Designing a minibinder for a Dyadobacter DUF2846 domain-containing protein

Target, the DUF2846 protein (possibly one domain of it): MKAHYLLFSLICLAAPFAGMAQVQRMAVPVVNTSYSKGDNGYFFALRDVPLSQNQFIFSADLLKKAIYVKGDRNIALSHTMTVKTAKGFDMYFSANDYNITLAIKEARAMDDQTIEYKGTLFVRHGSEKEKIAVHGFQNR

Starting binder: MSEEEFERFVERLKEYGIYDPEKEEYLAVVYLGENEDGSLPFLVIEKRGRPYRAKKAVLDANGNLVKKPEDVEVELND

The two are predicted to dock like this:
């Protein structure tokens, strides 16, 4: 075992930039057609899109697989870690050329099985960085 | 971030006592990617425990702490 290879979990070290504070979109077609009411997992939409419209741009099952929707493409990612802070949590996901952080700063219990969240999705793809305001929920 | 830059920041974390391999075993030191304000967040994860104990440290480009390190818990996908 090589000591410095214990750092194998390094997040992609791409150079900062291409400079996008937030993605603004035209109305986007529903892209996660697999959602049914009560499905377990995490489901996030653009912050200005009502959750009742089921137009999720980021979803994850209960710790293992995530889908990020970019335009008409679905990008599959794997969960790598969750960092729990005093005020919220950050979930990290990766694929070959994507690194995504779901940063949650606000949580509100809606009922025994559902927690509503507000946060930010940070998307890194090559040299591109995007910061997307999101809201969503977790069904347990 | 180049490997040389990363190693320099790890040395700064050692100087601050955030990464203290003489006293603790660590799973990893992870660079989390540059924040919008140019600051550089790192995660120093201890090897023992479930969930893992860790410190989150944010440095500027010169290696100075931007704020007090934060104690956090980490769950890895396993």
């Amino acid at each position: 075992m090589k000591a410095h290879y214990l750092l194998f979990s390094l997040i992609c070290l791409a150079a900062p930039f291409a400079g996008m504070a937030q993605v603004q979109r035209m109305a986007v077609p529903v892209v996660n057609t697999s959602y049914s009411k009560g499905d377990n997992g995490y489901f996030f939409a653009l912050r200005d899109v009502p959750l009742s419209q089921n137009q999720f741009i980021f979803s994850a099952d209960l710790l293992k697989k995530a889908i990020y929707v970019k335009g008409d493409r679905n990008i599959a990612l794997s969960h790598t870690m969750t960092v729990k802070t005093a005020k919220g949590f950050d979930m990290y996901f990766s694929a070959n050329d994507y690194n995504i952080t779901l940063a949650i700063k606000e949580a509100r219990a809606m009922d025994d099985q559902t927690i509503e969240y507000k946060g930010t999705l940070f998307v890194r793809h090559g040299s591109e960085k995007e910061k997307i305001a999101v809201h969503g929920f977790q069904n347990r | 971030m180049s490997e040389e830059e990363f190693e320099r920041f790890v040395e700064r974390l050692k100087e601050y006592g955030i990464y203290d391999p003489e006293k603790e075993e660590y799973l990893a030191v992870v660079y989390l990617g540059e924040n919008e304000d140019g600051s550089l967040p790192f995660l120093v994860i201890e090897k023992r425990g479930r969930p893992y104990r860790a410190k989150k440290a944010v440095l500027d480009a010169n290696g100075n702490l931007v704020k007090k390190p934060e104690d956090v818990e980490v769950e890895l996908n396993d």

All structures and outcomes here are computed predictions, which real binding may not follow.

1. Problem: Binder helix residue F6 makes no lasting contact, and strand residue Y31 grazes target L13. Are F6L and Y31W bad news for binding? Solution: No, predicted binding is about the same. Neither new residue holds the target, and binder E34 loses a hydrogen bond to target R124 as the pose shifts. The starting binder remains the working design.

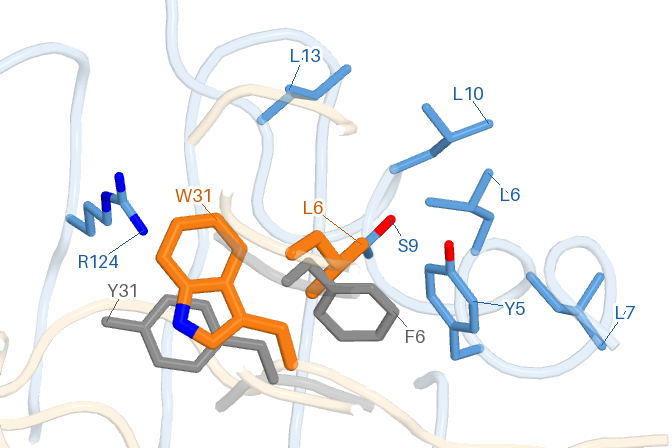
Y31W and F6L with target L13 and R124; close-ups show old side chains gray, new ones orange and target residues blue. Dashes in these pictures mark polar contacts in a single prediction; the text follows the consensus of the predictions, so the two can differ.

2. Problem: Binder loop residue L32 rests against target Y92, and E73 pairs backbones with target K84. Do L32P and E73D tighten or loosen the modelled complex? Solution: They loosen it, leaving no reliable pose, and are dropped. Proline may distort the loop, and aspartate may suit the strand poorly.

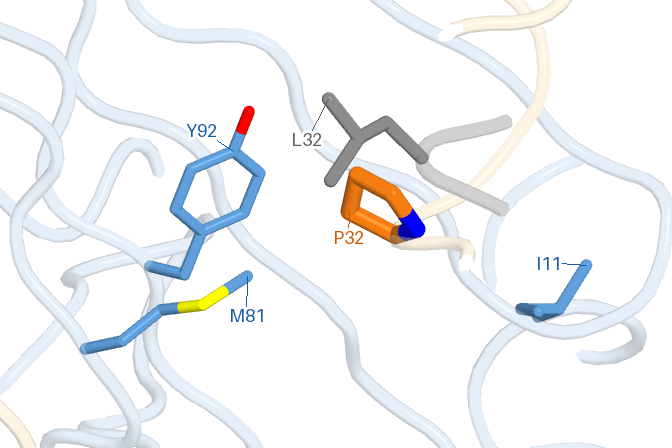
L32P with target M81 and Y92.

3. Problem: Neither binder E3, in the helix, nor D71, in the fourth strand, steadily touches the target. Do E3R and D71E make the binder stickier? Solution: Yes, stickier in the prediction, and both are kept. Neither gains a contact, so any effect seems indirect. The pose shifts, and binder E34 forms a salt bridge with target K129.

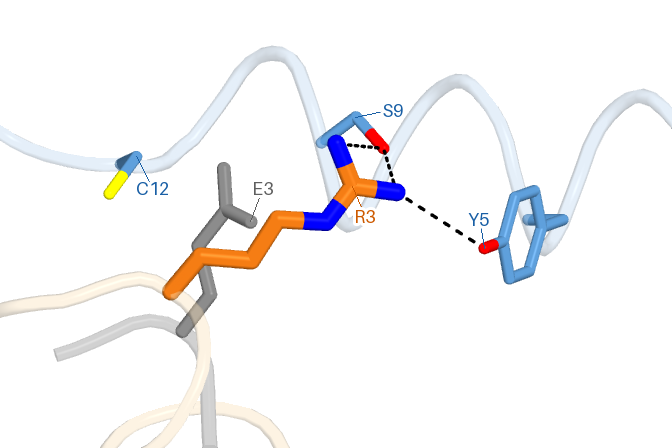
E3R with target Y5, S9 and C12.

4. Problem: Binder F6 is contact-free, V72 meets target V83, and E75 pairs backbones with target T82. Would F6M, V72W and E75Y be an upgrade? Solution: No, a large predicted downgrade, with no dependable pose. Tryptophan may crowd the paired strands, though no substitution is tested alone. The working design stands.

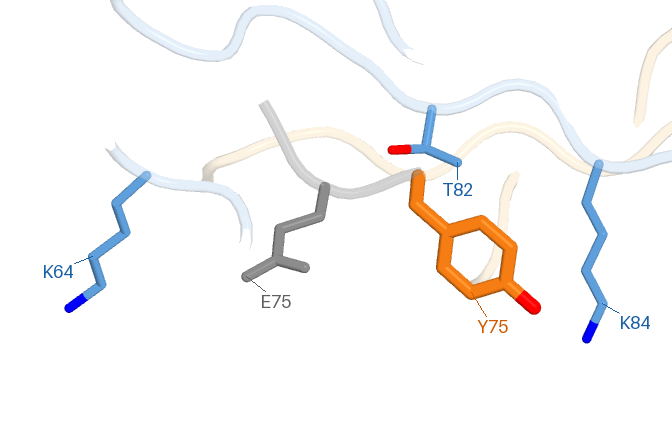
E75Y with target K64, T82 and K84.

5. Problem: In the binder's loop, N35 brushes target K129, and E36 forms a salt bridge with target K131. What do N35D and E36M do? Solution: They enhance predicted binding and are kept. D35 hydrogen-bonds through the backbone to target K129, while M36 lies along target K129, E130 and K131. Methionine's flexible chain plausibly suits their hydrocarbon stems, and aspartate the nearby positive charge.

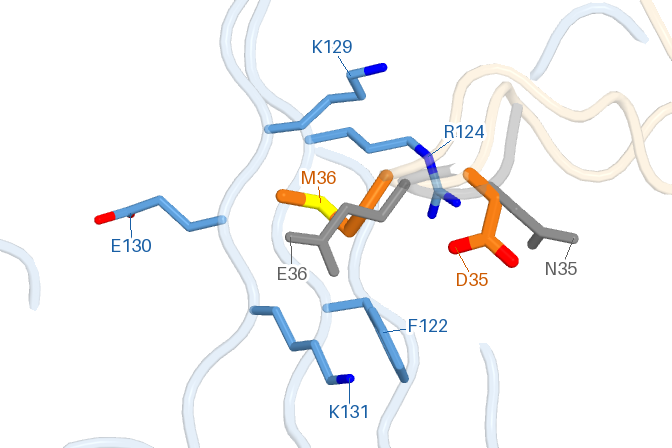
E36M and N35D with target K129, E130 and K131.

6. Problem: Binder strand residue V30 has no steady partner, L32 touches target Y92, and strand residue L43 touches target M81. Are V30I, L32A and L43F bad news? Solution: No, predicted binding rises, and all are kept. I30 reaches target M81, A32 still meets Y92, and F43 spans M81, V83 and Y92. Together they probably fit this hydrophobic patch better. Binder M36 also gains target F122, while N77 trades target T80 for K64.

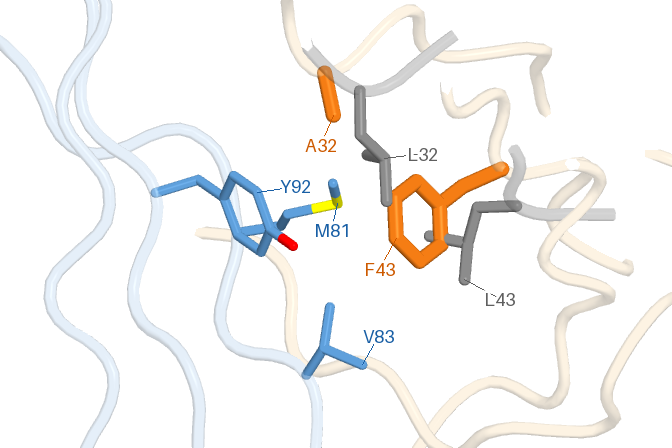
L43F and L32A with target M81, V83 and Y92.

7. Problem: Binder E34 touches target R124 and forms a salt bridge with K129, which D35 and M36 hydrogen-bond to; M36 also covers target F122. Do E34A, D35F and M36L tighten or loosen the modelled complex? Solution: They loosen it greatly and are rejected. The loop still makes backbone hydrogen bonds, but the salt bridge and F122 contact vanish. Removing its acids beside a basic patch probably hurts.

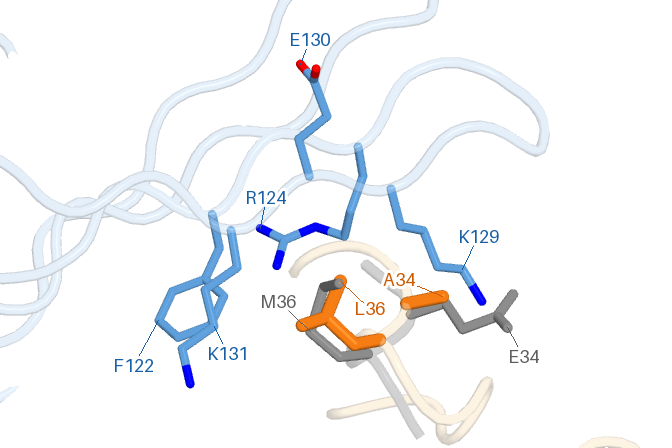
M36L and E34A with target F122, R124, K129 and K131.

8. Problem: Binder F43 covers target M81, V83 and Y92, and V72 adjoins target V83. Do F43V and V72I make the binder stickier? Solution: No, it is predicted to be far less sticky, so both are discarded. I72 retains target V83, but V43 reaches only M81. Losing the ring likely leaves the patch underfilled.

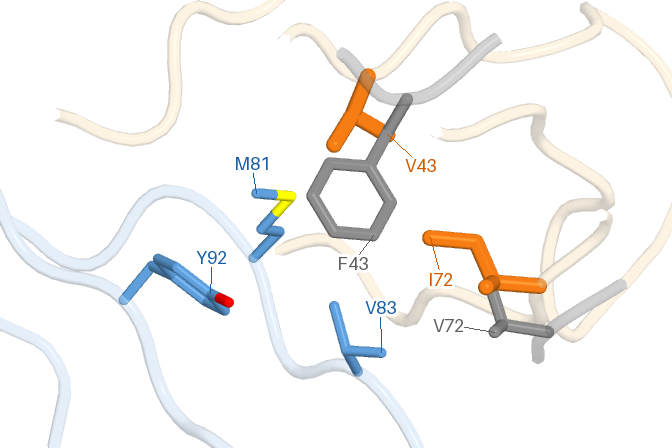
F43V and V72I with target M81, V83 and Y92.

9. Problem: Binder D35 and M36 make backbone hydrogen bonds to target K129, with M36 also against F122. Would D35R and M36K be an upgrade? Solution: No, a steep predicted downgrade, and neither is kept. No convincing pose emerges, perhaps because target R124, K129 and K131 repel the added positive charges.

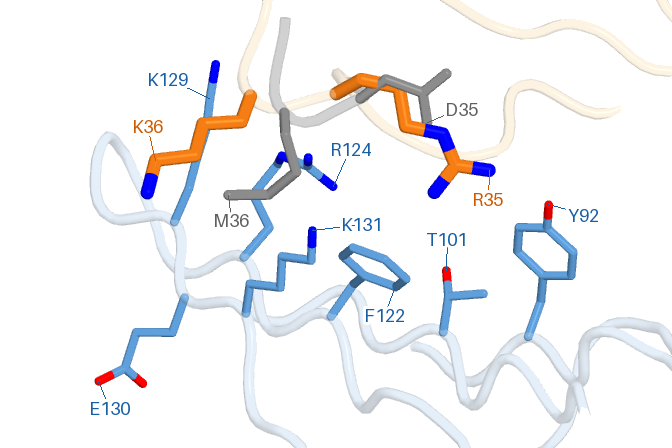
M36K and D35R, laid onto the earlier pose, with target F122, R124, K129 and K131.

10. Problem: Binder strand residue A28 and loop residue A61 lack steady contacts, while E75 pairs backbones with target T82. What do A28L, A61E and E75F do? Solution: They enhance predicted binding and carry forward. F75 keeps the pairing and leans on target T82, and binder N77 gains a hydrogen bond to target H79. L28 and E61 show no steady contact here, so the ring's added coverage is a plausible but unproven cause.

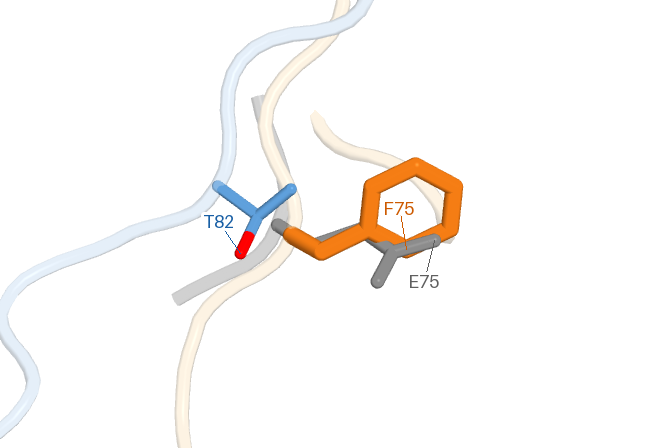
E75F with target T82.

11. Problem: Binder E5 and Y26 make no lasting contact. N77, near the binder's end, touches target K64 and hydrogen-bonds to H79. Are E5Q, Y26F and N77D bad news? Solution: No, predicted binding rises, and they join the working design. Q5 and F26 remain contact-free. D77 keeps a hydrogen bond to target H79 and adds a salt bridge with K64, the likeliest source of the gain.

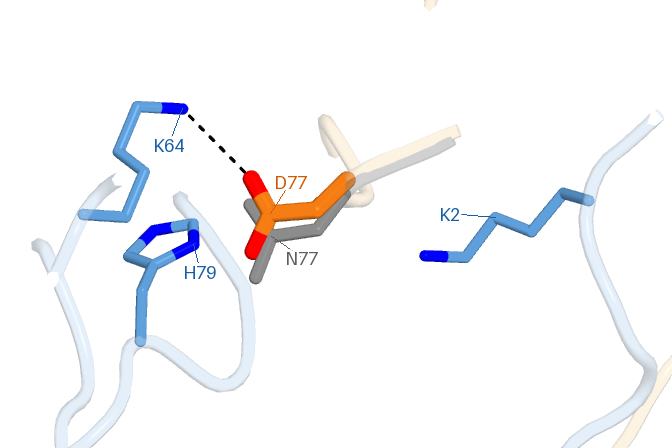
N77D, with the old binder laid onto the new pose, and target K64 and H79.

12. Problem: Binder L28 now touches target Y5, I30 meets M81, and D77 holds K64 and H79. Do L28V, I30F and D77S tighten or loosen the modelled complex? Solution: They loosen it sharply and are dropped. V28 loses target Y5, while F30 retains M81. S77 bonds to the backbones of target H79 and T80, but the salt bridge is gone, which probably contributes.

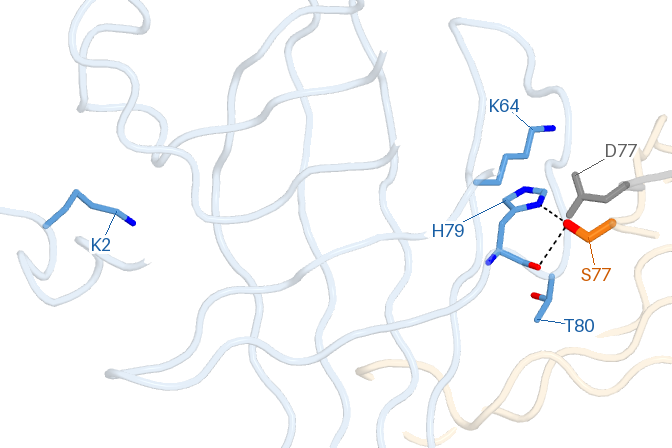
D77S with target K64, H79 and T80.

13. Problem: Binder Q5 has no steady partner, E34 engages target R124 and K129, and V72 meets V83. Do Q5I, E34T and V72L make the binder stickier? Solution: No, much less sticky in the model, so none is kept. L72 retains target V83, but T34 moves to target N99, I100 and T101, and binder D35 releases K129. The missing acid may leave the loop unanchored.

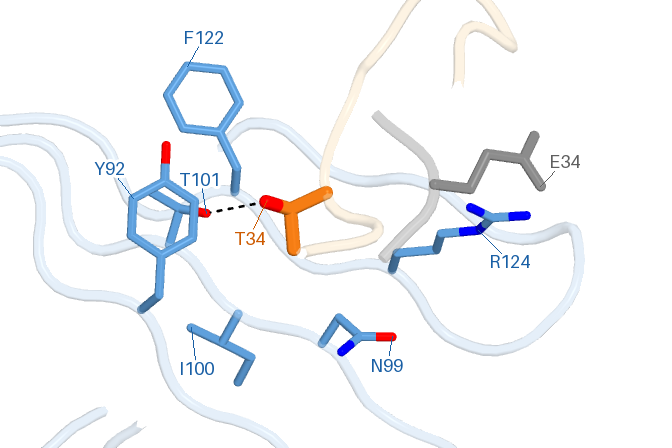
E34T, with the old binder laid onto the new pose, and target N99, I100, T101 and R124.

14. Problem: Binder I30 and F43 both press on target M81, and F43 also on V83. Would I30V and F43Q be an upgrade? Solution: No, a major predicted downgrade with no trustworthy pose, and both are rejected. Polar glutamine probably suits this greasy patch badly, while valine shortens the binder's reach.

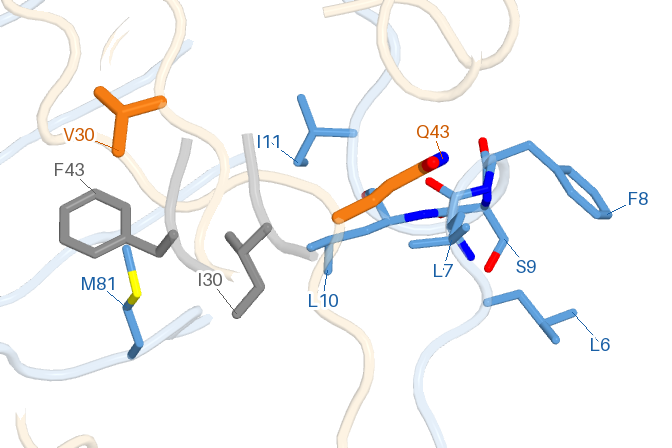
F43Q and I30V, laid onto the earlier pose, with target I11 and M81.

15. Problem: Binder F6 makes no steady contact, and L28 lies against target Y5. What do F6Y and L28N do? Solution: They leave predicted binding about unchanged, and the working design stays. Neither new residue holds the target, suggesting that the contact with Y5 is dispensable.

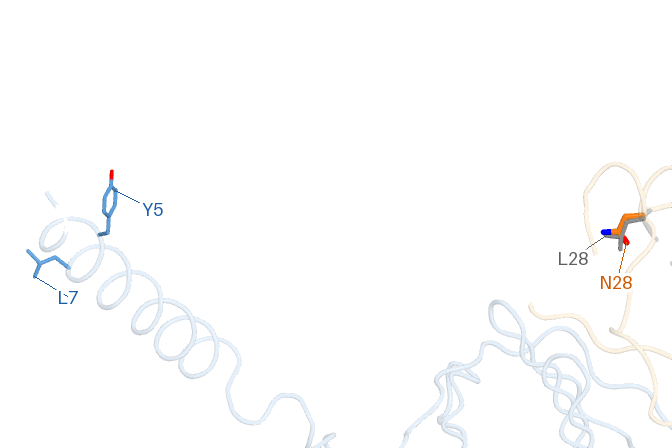
L28N with target Y5 and L7.

16. Problem: Binder F6 is contact-free, E34 holds target R124 and K129, and L76 touches target M81. Are F6L, E34Q and L76Q bad news? Solution: Yes, predicted binding suffers badly, and they are discarded. Q34 only skims target R124, Q76 leaves M81, and the salt bridges to K129 and K64 disappear. Lost charge and lost hydrophobic contact may both matter.

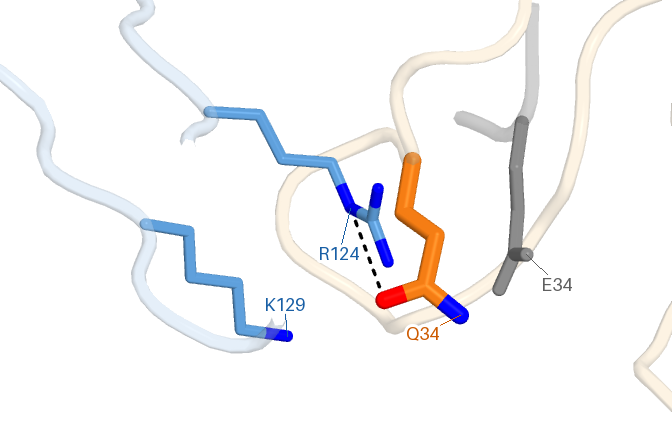
E34Q with target R124 and K129.

The best design is variant 11, which accumulates the substitutions of variants 3, 5, 6, 10 and 11. Its modelled interface is confident, and it is predicted to bind far better than the start.

Final binder: MSREQFERFVERLKEYGIYDPEKEEFLLVIYAGEDMDGSLPFFVIEKRGRPYRAKKAVLDENGNLVKKPEEVEVFLDD

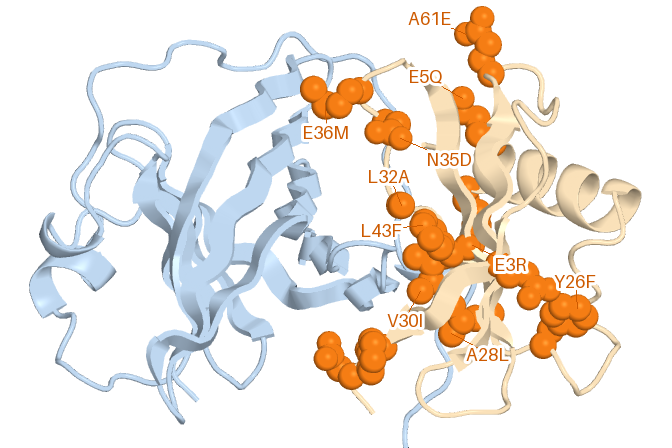
The final complex, with the target pale blue, the binder pale orange and side chains that differ from the start as orange spheres.

The predictions favor a binder strand that pairs with target T82 and K84 through positions 75 and 73, with phenylalanine at 75 covering T82. Target M81, V83 and Y92 call for hydrophobic partners: binder I30, a small A32, an aromatic F43, V72, V74 and L76. Acids suit the flanks, with binder E34 and D35 at target R124 and K129, and D77 at K64 and H79. Flexible, nonpolar M36 covers target F122 and K129.

The predictions argue against basic residues at binder 35 and 36, removing the acids at 34 or 77, and small or polar side chains at 43. Proline at 32, larger residues at 72 and glutamine at 76 are also suspect. Because substitutions always come in groups, these preferences remain inferences.